Student: A tyrosine near the end of the target, a DUF6894 domain-containing protein from Belnapia, stands out at this site. Here is the target: MPRFFLHVRTDEDLISDPEGSELPDLISAQNEALVGLRQLVADSIRGSRIPVVQQIEIADEVGQILATVRFQDALQSLEADYRR

And here is the starting binder, an 87-residue minibinder: SEIKRRLRRIIDELLSLLDAVENGEKISKKEVEKKLNELRKELKEVKKEIEEAEEEGEDEEEIEEYKKLALFALMLIYYIYFLLKKQ

The two are predicted to dock like this:
């Protein structure tokens, strides 16, 4: 399976994913990034800090950015679930 | 349940506030921040109730639904704060 690296872009820096994840395709990587972004936001409330996570950038093994999952993408997905 | 009703009310108030901010309605930044702080405090209270319900062994499916609603409310709060900072 291909390996994807899910790097976390914050308002201050880029937190690199050193290990990556073996996932079947880019869509699976985007879904993993969406879940991860939601978890990072949920965890940030405990620090009393306004959210620093802006997006997750999905890269391949050579560092090429294949897709970006943004905060507002995750929010829109949750809103769609809520309205369903 | 009471938890679910409180979460839905918080979310609906946040969605209404977001619409007002996005549509350029005449609402002061200070009034928006005040409302956000009130809803954030209430959300913190509800999150404690969710944790207590989970510890008491309330239905796992209901607990997961509460957590999903709480996350949505939290993301709405952060997004509105973000929009206000760009003004």
């Amino acid at each position: 399976m291909p390996r994807f690296f899910l790097h976390v872009r914050t308002d201050e820096d880029l937190i690199s994913d050193p290990e990556g994840s073996e996932l079947p395709d880019l869509i699976s990587a985007q879904n993993e990034a969406l879940v991860g972004l939601r978890q990072l936001v949920a965890d940030s409330i405990r620090g009393s800090r306004i959210p620093v996570v802006q997006q997750i950038e999905i890269a391949d093994e050579v560092g090429q950015i294949l897709a970006t999952v943004r905060f507002q993408d995750a929010l829109q997905s949750l809103e769609a679930d809520y309205r369903r | 349940s009471e938890i679910k009703r409180r979460l839905r009310r918080i979310i609906d108030e946040l969605l209404s506030l977001l619409d007002a901010v996005e549509n350029g309605e005449k609402i002061s930044k200070k009034e928006v921040e005040k409302k956000l702080n009130e809803l954030r405090k209430e959300l913190k209270e509800v999150k404690k109730e969710i944790e207590e319900a989970e510890e008491e062994g309330e239905d796992e499916e209901e607990i997961e639904e509460y957590k999903k609603l709480a996350l949505f409310a939290l993301m709405l709060i952060y997004y509105i704060y973000f929009l206000l900072k760009k003004q």

What surrounds that tyrosine?

Tutor: It is the target's Y82, on a helix, and the binder's I11, L15, L69 and F72 lie against it while D12 forms a hydrogen bond with it. The binder's third helix continues across a largely hydrophobic patch that includes the target's V41, I45, F71, L75 and L78. Every structure and outcome here comes from a model, so each is plausible but untested. We compare each design with the reference, the best design so far.

Student: If we swap in L to I at position 15 and L to A at position 74, does the predicted hold on the target change?

Tutor: Yes, it weakens. The binder's L15 rests on the target's Y82, which isoleucine only grazes. Its L74 covers the target's I45, while alanine hardly reaches I45 or V41. Either loss of hydrophobic contact could be responsible, and neither edit is kept.

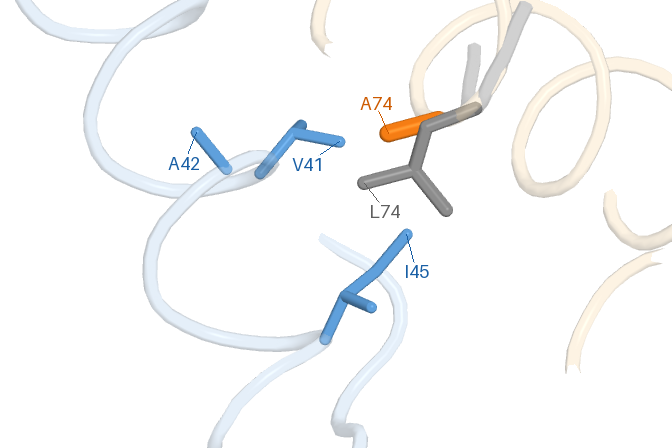
L to A at position 74 near the target's V41, A42 and I45, with the old side chain gray, the new one orange and target residues blue. Throughout, dashed lines are the polar contacts of just the one model drawn; the description keeps to bonds found in a majority of the models.

Student: What does K to R at position 68 do to predicted affinity?

Tutor: It leaves it about the same, so the reference stays. The lysine lies against the target's L78 and forms a salt bridge with D81. Arginine loses the bridge and just brushes L78, while the binder's Y78 gains a hydrogen bond to the target's S44. The bridge may be dispensable, or its loss offset.

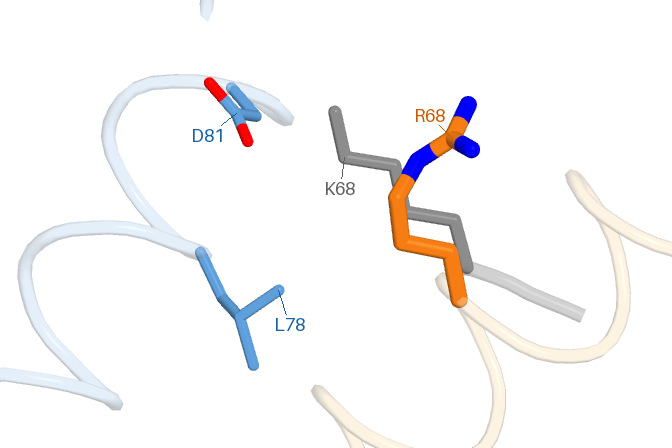
K to R at position 68, with the target's L78 and D81.

Student: How would you classify Y to I at position 78 together with F to R at position 82?

Tutor: As affinity-enhancing, in the prediction. The binder's Y78 sits on the target's V41 and P51; isoleucine keeps P51 and trades V41 for I50 and F71. The binder's F82 has no lasting contact, but arginine hydrogen-bonds to the target's backbone at P51 and V53, a natural role for it since loops often leave carbonyls exposed. The edits share the credit, and both enter the reference.

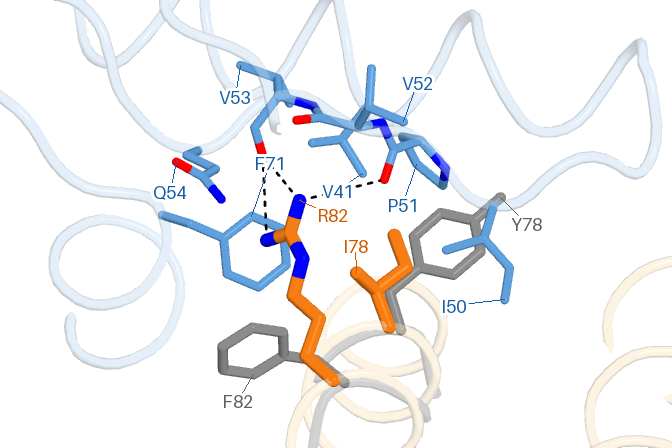
Y to I at position 78 and F to R at position 82, with the target's I50, P51, V53 and F71.

Student: Would the binder be expected to bind better or worse after D to Y at position 12?

Tutor: Neither; it should be similar. Tyrosine gives up the aspartate's hydrogen bond to the target's Y82 and finds no steady partner, and the binder's R8 also leaves that ring. The hydrogen bond seems to matter little. The reference keeps D12.

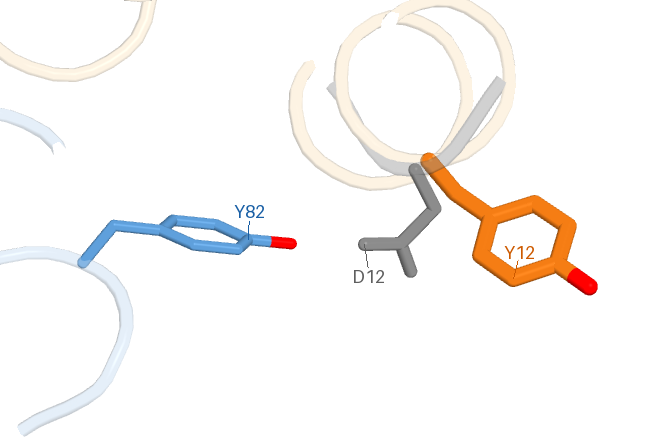
D to Y at position 12, with the target's Y82.

Student: Is the binder improved by K to R at position 68 with Y to F at position 79?

Tutor: It appears not; predicted binding hardly changes, and neither edit is adopted. Arginine again loses the target's D81, though it stays on L78. Without the tyrosine's hydroxyl, the binder's F79 loses the target's Q72 but keeps L75, suggesting that the ring is the useful part.

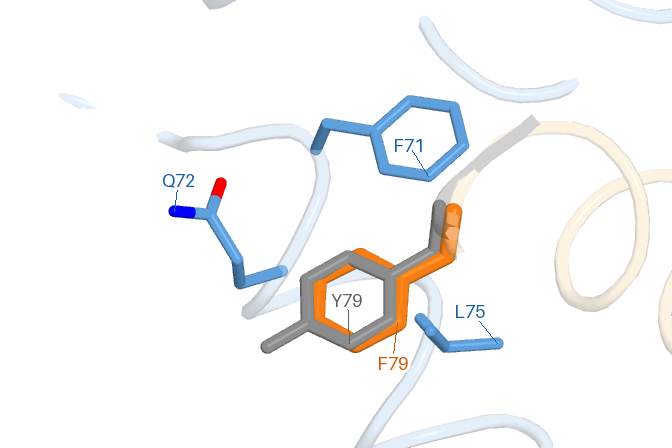
Y to F at position 79, with the target's F71, Q72 and L75.

Student: With K to Y at position 44, does the modelled binder hold on any differently?

Tutor: Not really. This position is on the binder's second helix, and neither side chain makes a lasting target contact here. K44 stays.

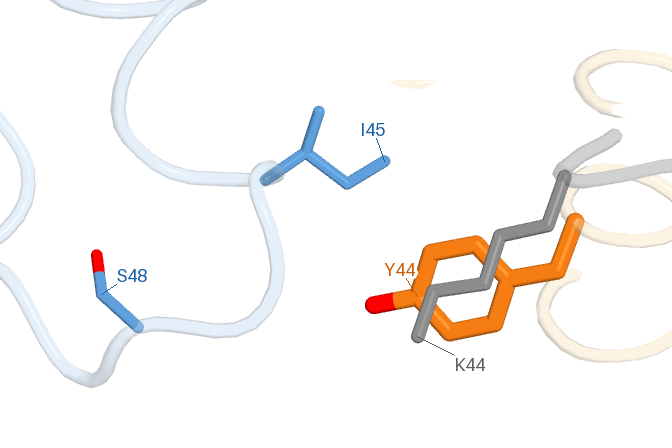
K to Y at position 44, with the target's I45 and S48.

Student: What do E to D at position 51 and M to F at position 75 do to predicted affinity?

Tutor: They raise it, and both join the reference. The binder's M75 touches the target's F71, A74 and L75. Phenylalanine keeps those and reaches L37, R38, V41 and L78, as though its broad ring fills the hollow between the target's helices. Neither acid at position 51 has a steady target contact, so the ring is the likelier cause, though the pair doesn't establish that.

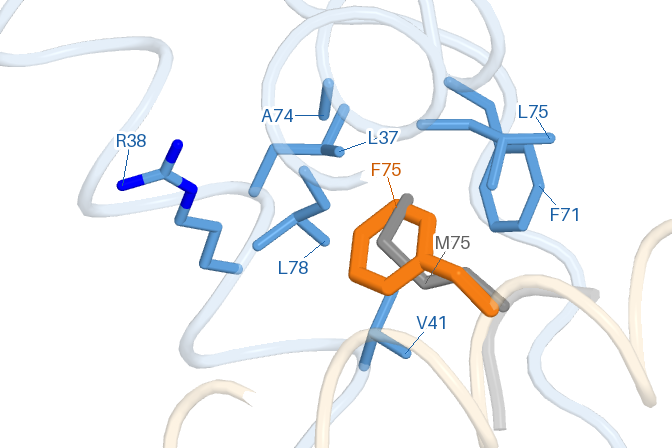
M to F at position 75, with the target's L37, R38, V41, F71, A74, L75 and L78.

Student: Classify R to N at position 8 with Y to I at position 79: enhancing, reducing or neutral?

Tutor: Strongly affinity-reducing, by prediction, and the model finds no convincing way to place the binder. In the reference, the binder's R8 leans on the target's Y82, and its Y79 on the target's F71 and L75. Losing the aromatic ring may be the trouble, but asparagine could contribute too. Both edits are dropped.

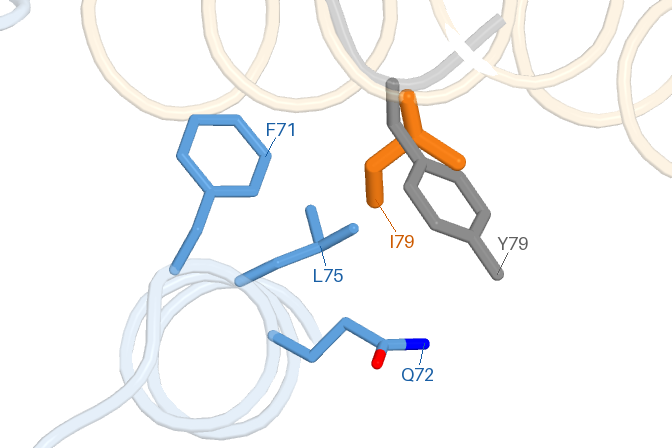
Y to I at position 79, laid onto the earlier design's pose, with the target's F71, Q72 and L75.

Student: Is predicted binding better or worse after L to V at position 74?

Tutor: Much the same. Valine meets the target's V41 and I45 just as leucine does, so a somewhat smaller hydrophobic group seems sufficient. Elsewhere, the binder's R40 gains the target's I45, and its R82 loses the hydrogen bond to P51. The reference retains L74.

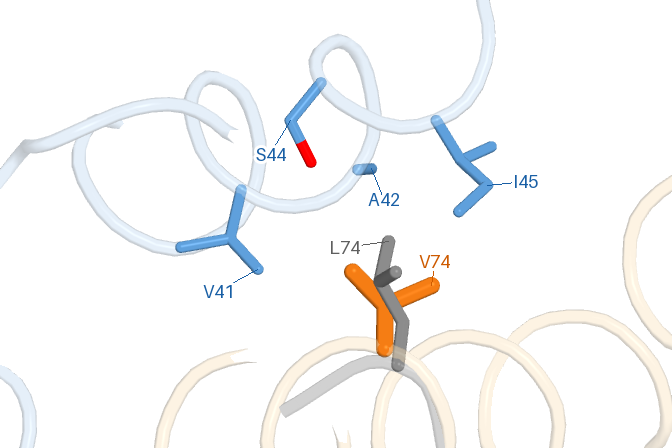
L to V at position 74, with the target's V41 and I45.

Student: Does I to L at position 78 improve the binder?

Tutor: It appears not; predicted binding worsens sharply. The isoleucine sits against the target's I50, P51 and F71. With leucine the binder takes a different pose, putting this side chain on the target's L78, E79 and Y82. Branching may matter, but tyrosine also sat by P51, and the contacts don't explain so large a shift. I78 stays.

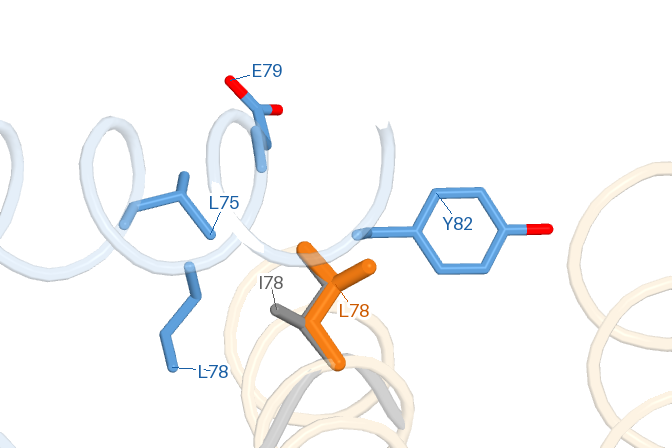
I to L at position 78, with the old binder laid onto the new pose, beside the target's L75, L78, E79 and Y82.

Student: If we swap in F to I at position 75, does the predicted grip change?

Tutor: Yes, it loosens greatly. Isoleucine still touches the target's V41, F71, L75 and L78, but loses L37, R38 and A74. Being hydrophobic is apparently not enough: this hollow seems to need the reach of the ring. The edit is discarded.

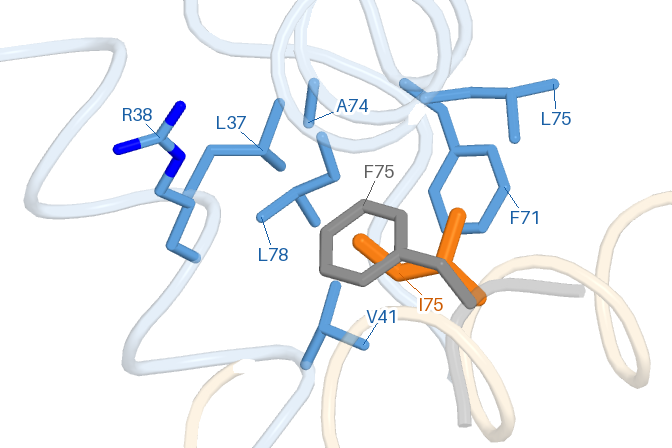
F to I at position 75, with the target's L37, R38, V41, F71, A74, L75 and L78.

Student: What does F to Q at position 75 do to predicted affinity?

Tutor: It reduces it severely, leaving no reliable pose. Glutamine would put a polar amide where the ring meets the target's V41, F71 and L75, and burying an amide without hydrogen-bond partners is usually costly. F75 remains in the reference.

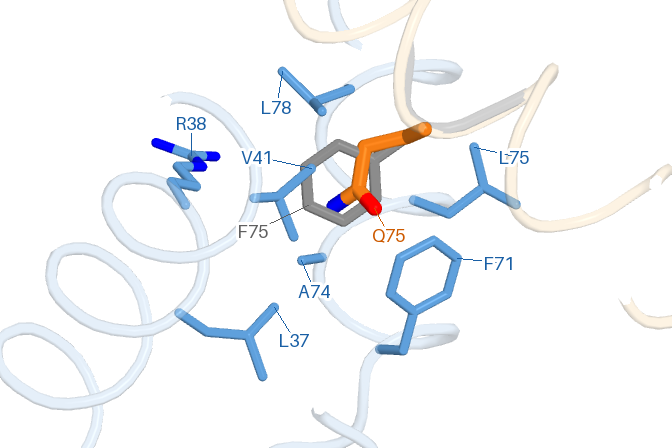
F to Q at position 75, laid onto the earlier design's pose, with the target's V41, F71, L75 and L78.

Student: How do you classify R to Q at position 8 with R to V at position 82?

Tutor: As affinity-reducing in the model. Glutamine only skims the target's Y82, where R8 rests. Valine cannot make the arginine's hydrogen bonds to the target's P51 and V53 backbone, and scarcely reaches V52. Since R8 left Y82 harmlessly in an earlier design, I suspect the lost hydrogen bonds, but cannot separate the edits. Both arginines stay.

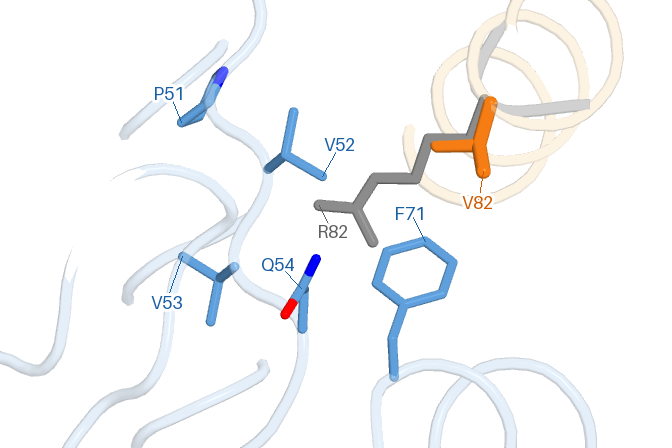
R to V at position 82, with the target's P51, V52 and V53.

Student: Should we expect better or worse binding after F to V at position 72?

Tutor: Far worse, apparently, with no trustworthy placement of the binder. Its F72 spans the target's L75, L78, E79 and Y82 along one helix face. Valine is probably too small to cover that surface, so F72 is kept.

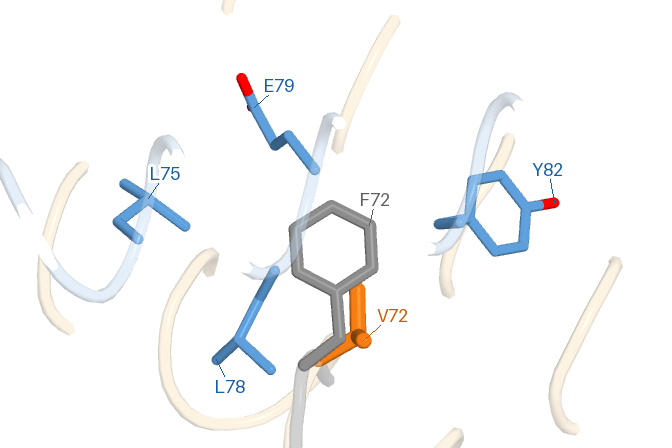
F to V at position 72, with the target's L75, L78, E79 and Y82.

Student: Is the binder improved by L to V at position 43 and L to Y at position 76?

Tutor: It appears not; predicted binding falls steeply. Valine nearly loses the contact L43 makes with the target's I45. Tyrosine keeps the leucine's contact with the target's L75 and adds a hydrogen bond to E79, but the binder's K68 loses D81 and its R8 loses Y82. The bulkier ring may unsettle the fit, though the contacts don't single out either edit. Neither is carried forward.

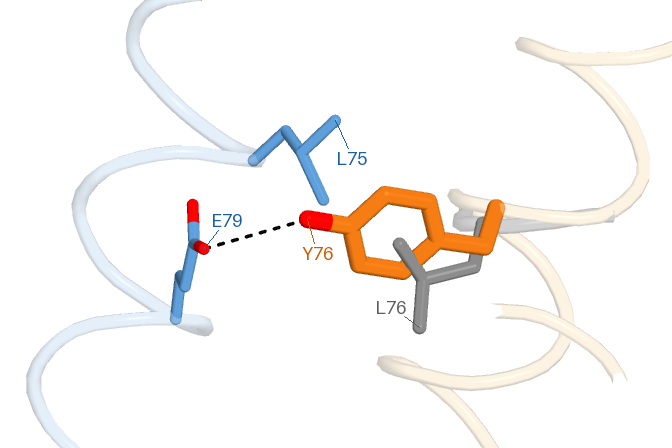
L to Y at position 76, with the target's L75 and E79.

Student: With D to Q at position 12 and F to I at position 72, does the modelled hold differ?

Tutor: Yes, it is much weaker, and the pose becomes uncertain. D12's hydrogen bond to the target's Y82 was expendable before, whereas replacing F72 alone was damaging. That points to the missing ring over the target's L75, L78 and Y82. The reference is unchanged.

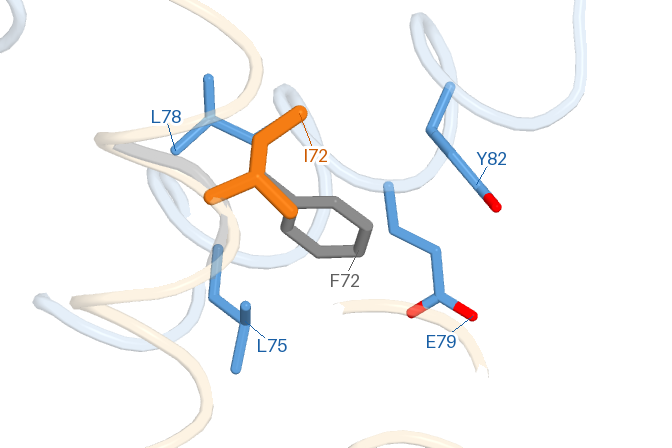
F to I at position 72, laid onto the earlier design's pose, with the target's L75, L78, E79 and Y82.

Student: What do L to A at position 15 and L to Q at position 71 do to predicted affinity?

Tutor: They lower it greatly, and no dependable pose emerges. The binder's L15 lies on the target's Y82, and its L71 against the target's R38, A42 and L78. One edit removes bulk and the other adds polarity, so either could spoil the hydrophobic packing. Both leucines stay.

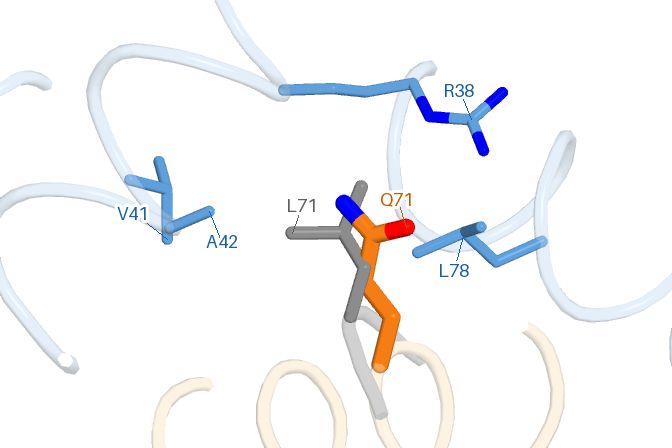
L to Q at position 71, with the target's R38, V41, A42 and L78.

Student: Is K to V at position 47 enhancing, reducing or neutral?

Tutor: Affinity-enhancing, as predicted, and it enters the reference. Both side chains touch the target's I45 from the binder's second helix. Valine plausibly suits that hydrophobic neighbour better, and it removes a positive charge near the target's R46. The binder's R82 also gains the target's F71, while its F75 loses L37.

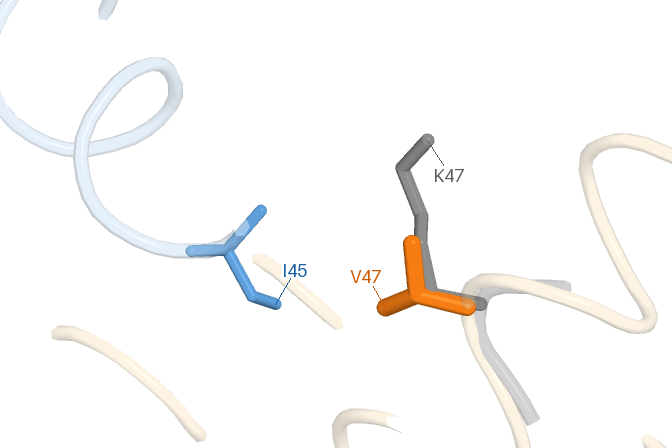
K to V at position 47, with the target's I45.

Student: Which design is best overall?

Tutor: That last one, which is predicted to bind far better than the start and has a confidently modelled interface. It carries K to V at position 47, E to D at 51, M to F at 75, Y to I at 78 and F to R at 82.

Its sequence is: SEIKRRLRRIIDELLSLLDAVENGEKISKKEVEKKLNELRKELKEVVKEIDEAEEEGEDEEEIEEYKKLALFALFLIIYIYRLLKKQ

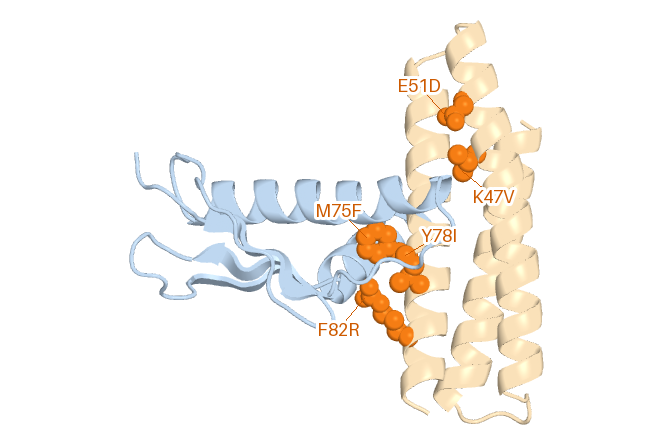
The whole final complex, with the target pale blue, the binder pale orange and side chains that differ from the start as orange spheres.

Student: So what does this target want from a binder?

Tutor: The predictions favor a hydrophobic third helix anchored by two rings: F72 along the target's L75, L78 and Y82, and F75 between its V41, F71 and L78. They also favor isoleucine at binder position 78 beside the target's P51, and valine at 47 against its I45.

With less certainty, because the evidence comes from paired edits, they favor arginine at binder position 82 for the target's loop backbone, an aromatic ring at 79, and leucines at 15, 43, 71 and 76. Binder positions 12, 44 and 68 tolerate the single edits tried, and 74 accepts valine.

The predictions argue against smaller branched residues at 72 or 75, a polar amide at 75, and leucine at 78. Throughout, they depend more on well-fitted hydrophobic side chains than on the salt bridge to the target's D81 or the hydrogen bond to its Y82.